User: The target is an antitoxin SocA-like Panacea domain-containing protein from Fusobacterium nucleatum, and the binder is a nanobody.

Target sequence, possibly one domain of the protein: MIYNIFKRSVKNMEKILNVAEYIFKEYYRISGEYIDEMKLQKLLYFSQRESLAILNKPMFSENFEGWKYGPVSREVRTYFTPKDGITTNTEDIKSENKYIINNIILEYGSLAS

Starting nanobody: DVQLQESGGGLVQAGGSLRLSCAASGSVSSIRVMGWWRQAPGKEREFVARIYSSGDIRLADSVKGRFTISIDSAENTLALQMNRLKPEDTAVYYCFAAGPGSYWGQGTQVTVSS

In silico complex, binder last:
């Protein structure tokens, strides 16, 4: 019974590629500009950190790497293309996570300087 | 929650002008950006213009020099002044706003006849 609860909890987390695709689309929707990979990686990192701080749970389970390049997801780097972003088997992001992501985009995306 | 209501669409001859308005209601103090997108039949929705709460403005290249975006503080509304309209400007124009949440209006039709 406890094992099944854990399994459901992990299954309900977002996939990092879906979060990345949402950030790419929402950043363009809000700003009218295409986000580059470096800023996308930064906003992904901040979204995860905010989820941990406010909801006491990770938004996604995938890890970041790279001390010398800042926080980087290799999976996101692999699938990211300039101007097209990330196009995968997209599922809708949960509303509570959209709320977090939208605040991160507006606060850390250099949209209102 | 924020609710958005567009107005000012209509039929106009090429070279003419229209002014779109978007009234925001509800939790309006939370809004950090407002703007306009448009969608022509059979095409994807495309960016037109946005204005941040800081006053920073961006217009799509296709409308620069013809369209102006502003906030009318007397009416607490977002406006899009559209001048020298072309048939290719024909679309449904959507107001959007974002802050902690993201919101779309219902859209207003703009038709530019040749």
């Amino acid at each position: 019974m406890i094992y099944n609860i854990f399994k459901r909890s992990v299954k309900n987390m977002e996939k990092i590629l879906n979060v990345a695709e949402y950030i790419f689309k929402e950043y363009y929707r809000i700003s009218g500009e295409y986000i580059d990979e470096m800023k996308l990686q930064k906003l992904l990192y901040f979204s995860q950190r905010e989820s941990l701080a406010i909801l006491n749970k990770p938004m996604f389970s995938e890890n970041f790497e790279g001390w010398k390049y800042g926080p980087v997801s290799r999976e996101v780097r692999t699938y990211f293309t300039p101007k097209d972003g990330i196009t995968t088997n997209t599922e809708d992001i949960k509303s509570e996570n959209k709320y977090i992501i939208n605040n991160i985009i507006l606060e850390y995306g250099s949209l209102a300087s | 929650d924020v609710q958005l209501q567009e107005s000012g669409g209509g039929l106009v001859q090429a070279g003419g002008s229209l002014r779109l308005s978007c009234a925001a209601s509800g939790s309006v103090s939370s809004i950090r950006v407002m703007g306009w997108w448009r969608q022509a039949p059979g095409k994807e929705r495309e960016f037109v213009a946005r204005i941040y709460s800081s006053g920073d403005i961006r217009l799509a290249d296709s409308v620069k020099g013809r369209f102006t975006i502003s906030i009318d503080s007397a009416e607490n509304t977002l406006a899009l002044q559209m001048n020298r309209l072309k048939p290719e400007d024909t679309a449904v124009y959507y107001c959007f706003a974002a802050g902690p949440g993201s919101y779309w209006g219902q859209g207003t039709q703009v038709t530019v006849s040749s």

Where is the site?

Expert: It spans the target's helical residues Glu26 and Tyr28 to Ser31, the adjoining loop at Gly32 and Glu33, a helical stretch from Ser95 to Leu106, and the loop from Leu111 to Ser113. Numbering is sequential along each chain, without an antibody scheme. All structures and binding effects here are computed, not measured.

User: Each trial alters the best nanobody so far, the baseline. What does arginine 50 to tyrosine do?

Expert: It is predicted to bind much more weakly. Arg50, in CDR2, hydrogen bonds to the backbone of target Ser31. A rigid tyrosine probably cannot copy that long, flexible donor, and the variant has no reliable placement on the target.

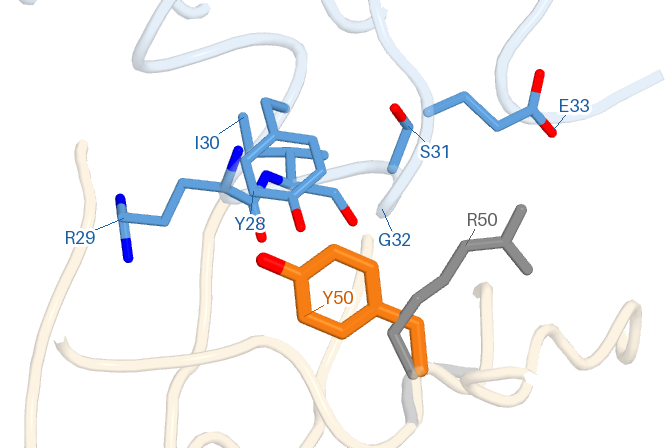
Arginine 50 to tyrosine, overlaid on the baseline pose near target Ser31, with the old side chain gray, the new one orange and target residues blue. Only one of the repeated predictions is pictured each time, with dashes for its possible hydrogen bonds; the text goes by what most predictions agree on, which may be fewer bonds.

User: And serine 102 to asparagine, in CDR3?

Expert: This is predicted to diminish binding. The binder's Ser102 hydrogen bonds to target Glu26 and Arg29. Asparagine is also polar, but its longer amide may not fit the same geometry, though the modelled complex is too uncertain to tell.

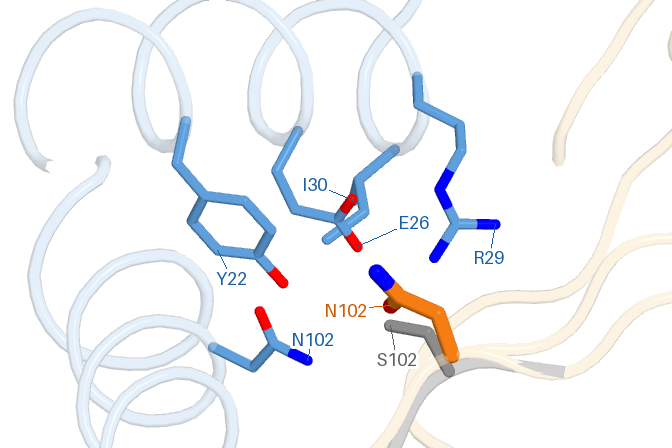
Serine 102 to asparagine, overlaid on the baseline pose near target Glu26 and Arg29.

User: What about tyrosine 52 to phenylalanine with alanine 98 to leucine?

Expert: The pair is predicted to bind far more weakly. Tyr52 in CDR2 rests against target Leu111, and Ala98 in CDR3 against target Ile30. Leucine might crowd a spot suited to a methyl group, but no dependable structure emerges, and this trial cannot separate the substitutions.

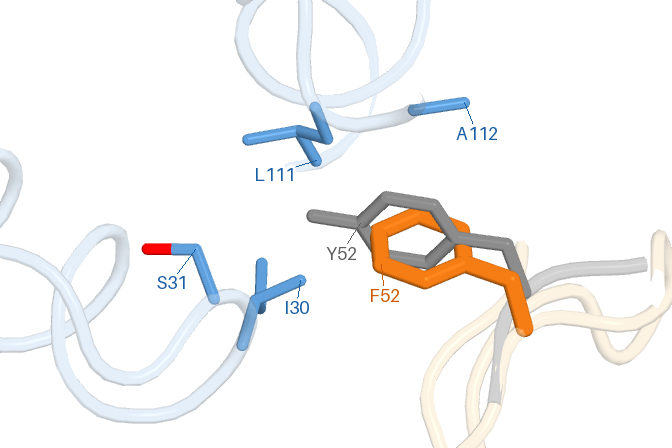
Tyrosine 52 to phenylalanine, with target Ile30 and Leu111.

User: Suppose arginine 50 to tyrosine comes with serine 102 to aspartate?

Expert: That is predicted to diminish binding sharply, leaving the docking unresolved. Both of the hydrogen-bonding side chains just discussed are replaced. Aspartate could pair with target Arg29 or repel target Glu26, but Tyr50 already incurs a large loss alone, so the aspartate's effect is unknown.

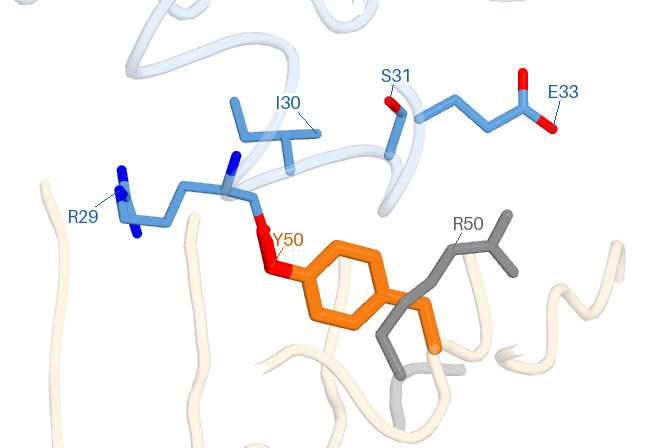
Arginine 50 to tyrosine, with target Ile30, Ser31 and Glu33.

User: How does serine 54 to leucine fare with arginine 58 to tyrosine, both in CDR2?

Expert: The variant is predicted to bind more weakly. Ser54 has no consistent contact, whereas Arg58 lies along target Gly32 and Glu33, hydrogen bonding to the first's backbone and forming a salt bridge with the second. Losing that charge pair is a plausible cause, but the new arrangement is uncertain and leucine may contribute.

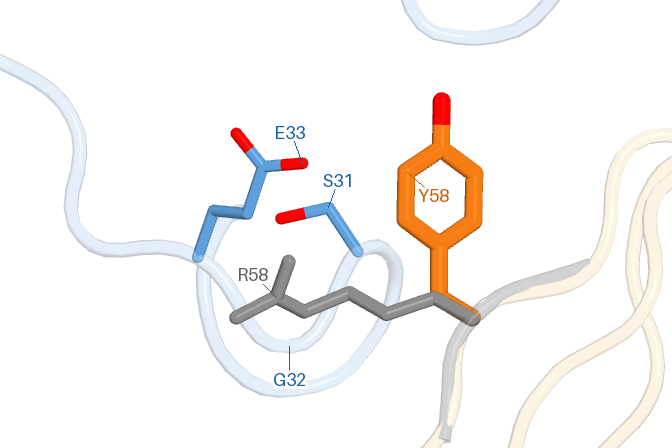
Arginine 58 to tyrosine, overlaid on the baseline pose near target Gly32 and Glu33.

User: What happens with tyrosine 52 to phenylalanine plus aspartate 56 to asparagine?

Expert: Together they are predicted to boost binding, and both enter the baseline. Where Tyr52 meets only target Leu111, Phe52 also reaches Ala112 and Ser113. Asp56 has no stable partner, but Asn56 settles against target Ala112. Shedding a hydroxyl and a charge may let CDR2 sit closer to this largely nonpolar loop, though neither substitution can take sole credit. The binder's backbone also gains hydrogen bonds, from Ala97 and Tyr103 to target Arg29 and from Pro100 to target Asn102. In hindsight, Leu98 looks the likelier problem in the earlier pairing.

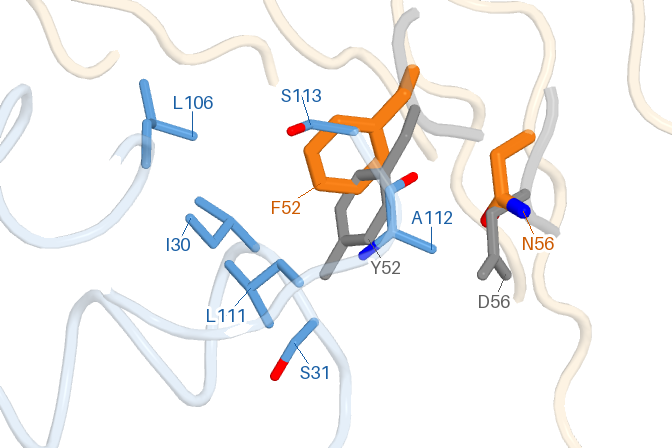
Tyrosine 52 to phenylalanine and aspartate 56 to asparagine, with target Leu111, Ala112 and Ser113.

User: From there, what of phenylalanine 52 to glutamine?

Expert: It is predicted to bind much more weakly, with no convincing fit. Phe52 covers target Leu111 to Ser113, and a flexible, polar glutamine presumably cannot replace the ring's broad hydrophobic face.

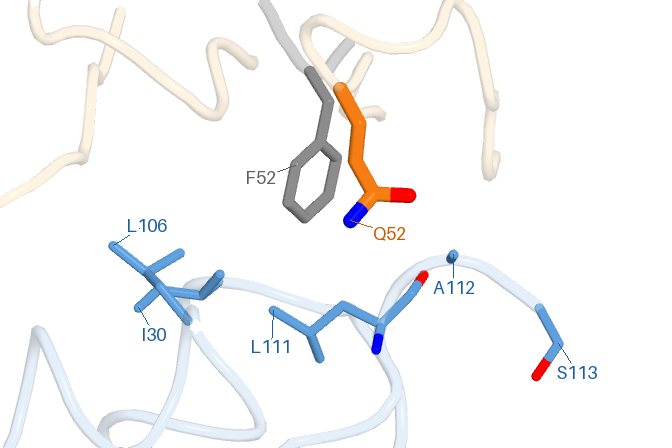
Phenylalanine 52 to glutamine, with target Leu111, Ala112 and Ser113.

User: And arginine 50 to glutamate with arginine 58 to isoleucine?

Expert: These are predicted to diminish binding greatly. In this baseline Arg50 only grazes target Ile30, while Arg58 keeps its salt bridge to target Glu33. The variant's position is unclear, but removing two positive charges and adding a negative one near that glutamate is likely unfavorable.

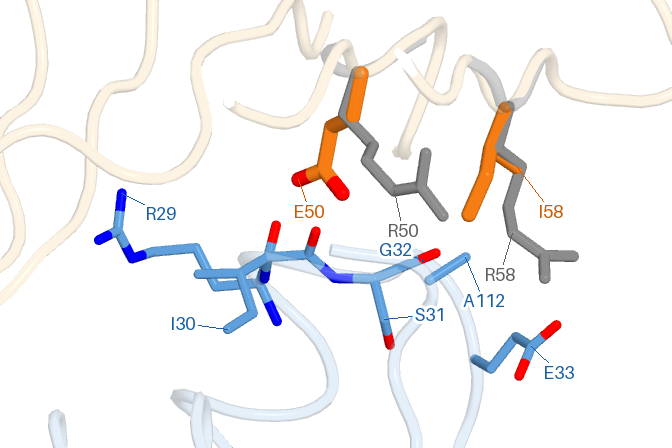
Arginine 50 to glutamate and arginine 58 to isoleucine, overlaid on the baseline pose near target Ile30 and Glu33.

User: What does glycine 101 to tyrosine do in CDR3?

Expert: The nanobody is predicted to bind more tightly, so Tyr101 joins the baseline. Gly101 just brushes target Tyr99 and Asn102, whereas the new ring packs against target Tyr99, probably burying surface that glycine leaves open. Elsewhere, Arg50 regains its hydrogen bond to target Ser31, Phe52 reaches target Ile30, and Phe47 trades target Ser31 for Tyr28. The two backbone hydrogen bonds to target Arg29 disappear.

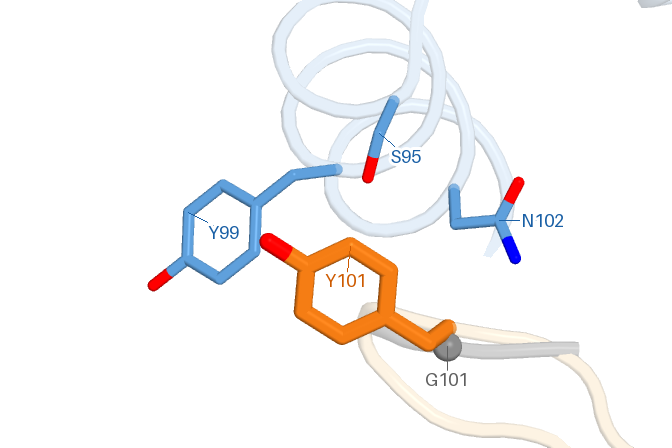
Glycine 101 to tyrosine, with target Ser95, Tyr99 and Asn102.

User: Next door, how about glycine 99 to threonine with proline 100 to tryptophan?

Expert: That combination is predicted to bind far more weakly. The backbone of binder Gly99 hydrogen bonds to target Asn102, and Pro100 lies against target Tyr99 and Asn103. Two bulkier residues may not fit so near the helix, although there is no trustworthy model to show it.

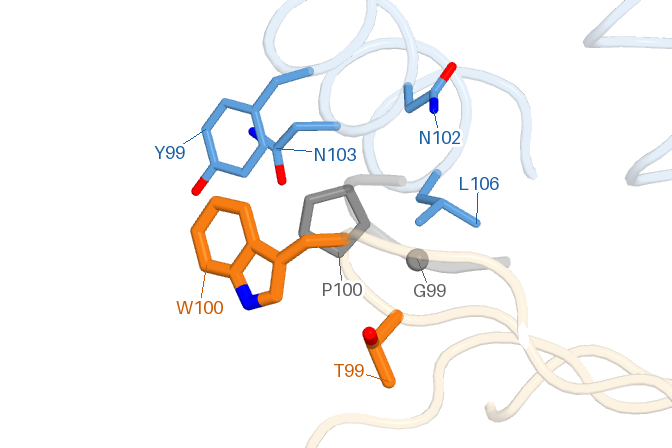
Glycine 99 to threonine and proline 100 to tryptophan, with target Tyr99, Asn102 and Asn103.

User: And glycine 99 to serine alone?

Expert: It is predicted to diminish binding. Ser99 loses the backbone hydrogen bond to target Asn102 and merely skims target Leu106. Binder Ser102 also loses its bond to target Asn102, and Phe47 leaves target Tyr28. This suggests the loop relies on glycine's small size or backbone freedom.

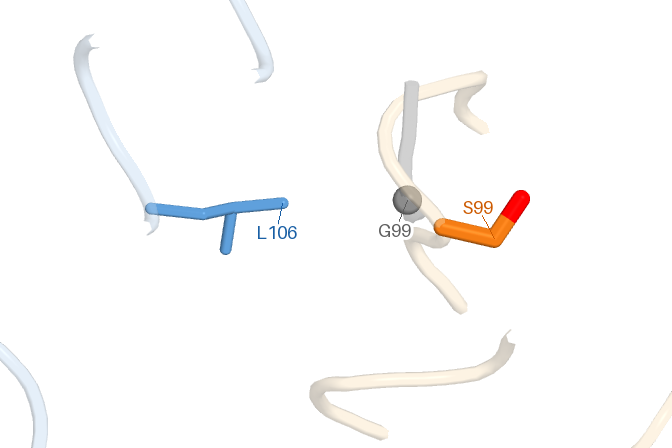
Glycine 99 to serine, with target Leu106.

User: What about asparagine 56 to serine with arginine 58 to serine?

Expert: The result is predicted to bind much more weakly, without a well-defined complex. Asn56 contacts target Ala112, and Arg58 engages target Gly32 and Glu33. Short, neutral serines may fall short of both patches and cannot form a salt bridge.

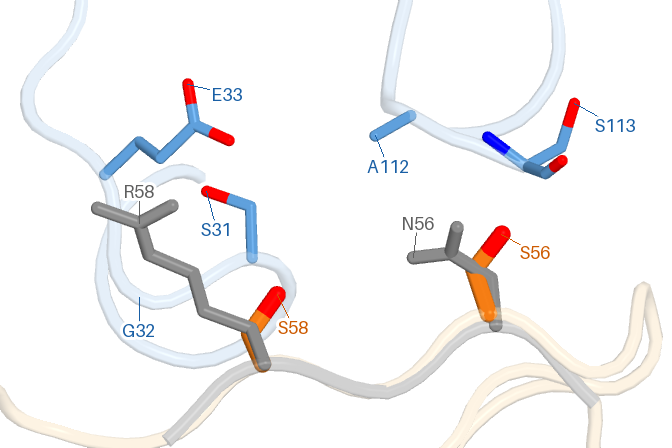
Asparagine 56 to serine and arginine 58 to serine, overlaid on the baseline pose near target Glu33 and Ala112.

User: How do arginine 32 to lysine and phenylalanine 96 to arginine fare?

Expert: They are predicted to diminish binding severely. Arg32 in CDR1 leans on target Leu106, and Phe96 in CDR3 on target Arg29 and Ile30. Putting a positive charge beside an arginine and a hydrophobic residue looks the harsher substitution, but with the docking in doubt, lysine cannot be cleared.

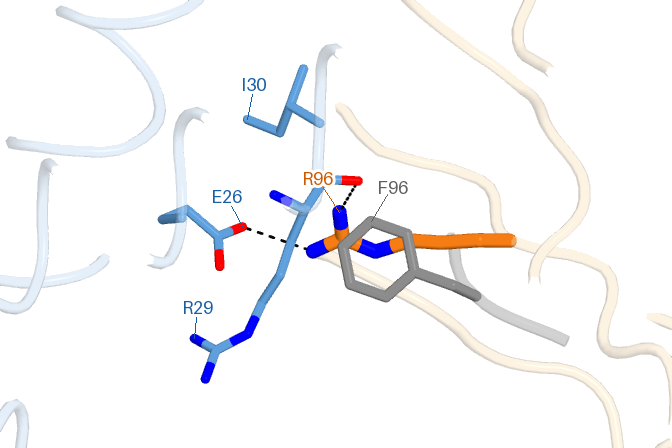
Phenylalanine 96 to arginine, with target Glu26, Arg29 and Ile30.

User: And arginine 58 to tyrosine with glycine 99 to histidine?

Expert: This variant is predicted to bind far more weakly and finds no clear orientation. It gives up the salt bridge to target Glu33 and puts a ring where glycine's backbone bonds to target Asn102. Either could explain the loss.

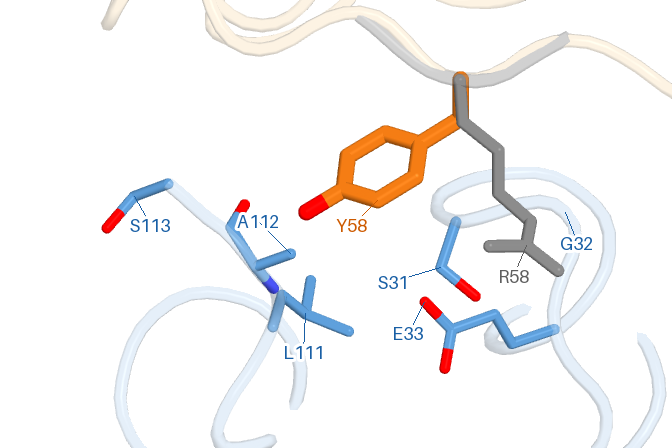
Arginine 58 to tyrosine, overlaid on the baseline pose near target Gly32 and Glu33.

User: What of phenylalanine 96 to tyrosine with tyrosine 101 to threonine?

Expert: The pair is predicted to diminish binding substantially. Tyr96 keeps the contact with target Ile30 and adds hydrogen bonds to the backbone of target Arg29 and Ile30, but Thr101 hardly reaches target Tyr99, which the ring packed against. Binder Gly99 and Ser102 lose their bonds to target Asn102, and Ser102 turns to target Arg29. The new bonds apparently do not offset the losses, though neither substitution is isolated.

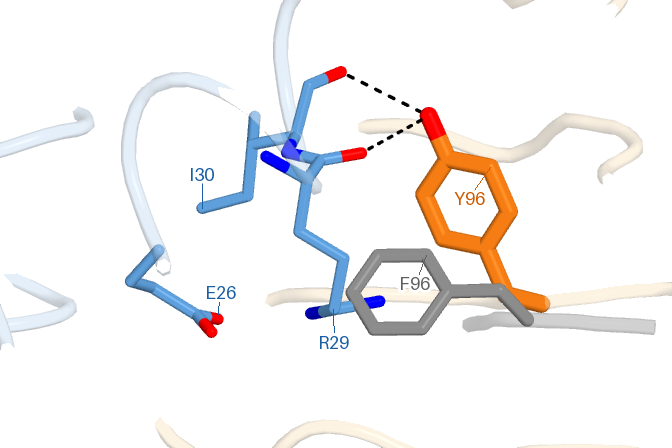
Phenylalanine 96 to tyrosine, with target Arg29 and Ile30.

User: What does serine 54 to leucine do by itself?

Expert: It is predicted to bind much more weakly. Ser54 lightly touches target Ser113, while Leu54 finds no lasting partner. Farther away, Phe96 leaves target Arg29, Gly99 and Ser102 lose their bonds to target Asn102, and Ser102 bonds to target Arg29 instead. The local contacts do not explain so large an effect. Leucine may therefore share the blame in its earlier pairing.

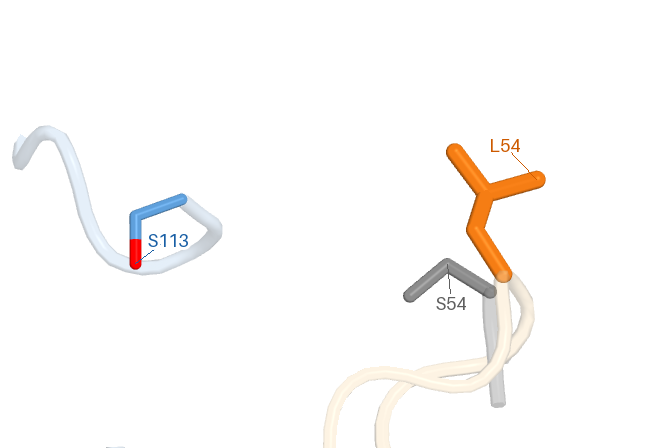
Serine 54 to leucine, with target Ser113.

User: And arginine 58 to lysine with proline 100 to glycine?

Expert: These are predicted to boost binding, and both are kept. Lys58 drops the hydrogen bond to target Gly32 but preserves the packing and the salt bridge to target Glu33. Gly100 exchanges proline's contacts with target Tyr99 and Asn103 for a backbone hydrogen bond to target Asn102, perhaps helped by glycine's flexibility. Their separate contributions are unknown.

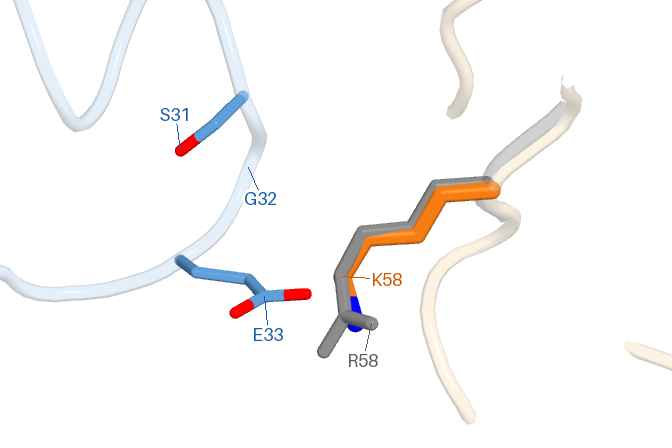
Arginine 58 to lysine, with target Gly32 and Glu33.

User: Which design is best overall?

Expert: That one, carrying Phe52, Asn56, Lys58, Gly100 and Tyr101. It is predicted to bind much more tightly than the start, with a confidently modelled interface.

Final nanobody: DVQLQESGGGLVQAGGSLRLSCAASGSVSSIRVMGWWRQAPGKEREFVARIFSSGNIKLADSVKGRFTISIDSAENTLALQMNRLKPEDTAVYYCFAAGGYSYWGQGTQVTVSS

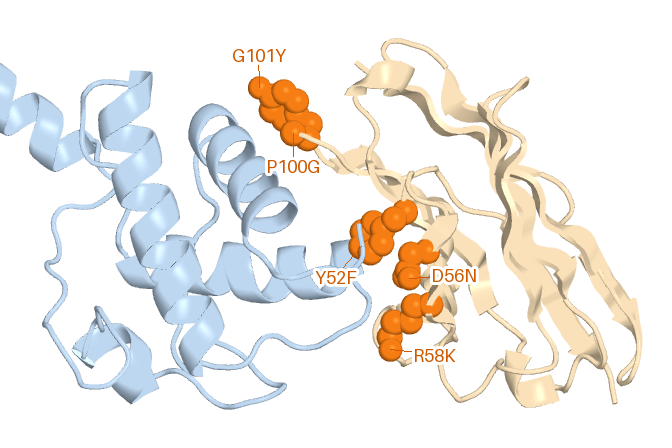
The whole final complex, with the target pale blue, the binder pale orange and side chains that differ from the start as orange spheres.

User: So what does this target want from a binder?

Expert: The predictions favor hydrophobic cover for target Tyr28 to Ile30, supplied by binder Val33, Phe52, Phe96, Ala98 and the framework's Trp37 and Trp104, although not all of these are varied. They favor an aromatic ring at binder position 52, beside neutral Asn56, against target Leu111 to Ser113, and another at 101 against target Ser95 and Tyr99.

The preferred polar contacts are Arg50 to the backbone of target Ser31, a long positive side chain at 58 for target Glu33, and small Ser102 between target Glu26 and Asn102. Glycines at binder positions 99 and 100 offer their backbones to that same asparagine.

The predictions argue against tyrosine at binder position 50, glutamine at 52, leucine at 54, a side chain at 99 and asparagine at 102. More tentatively, since the evidence comes from paired substitutions, they disfavor removing the charge at 58, adding one at 96, or adding bulk at 98 or 100.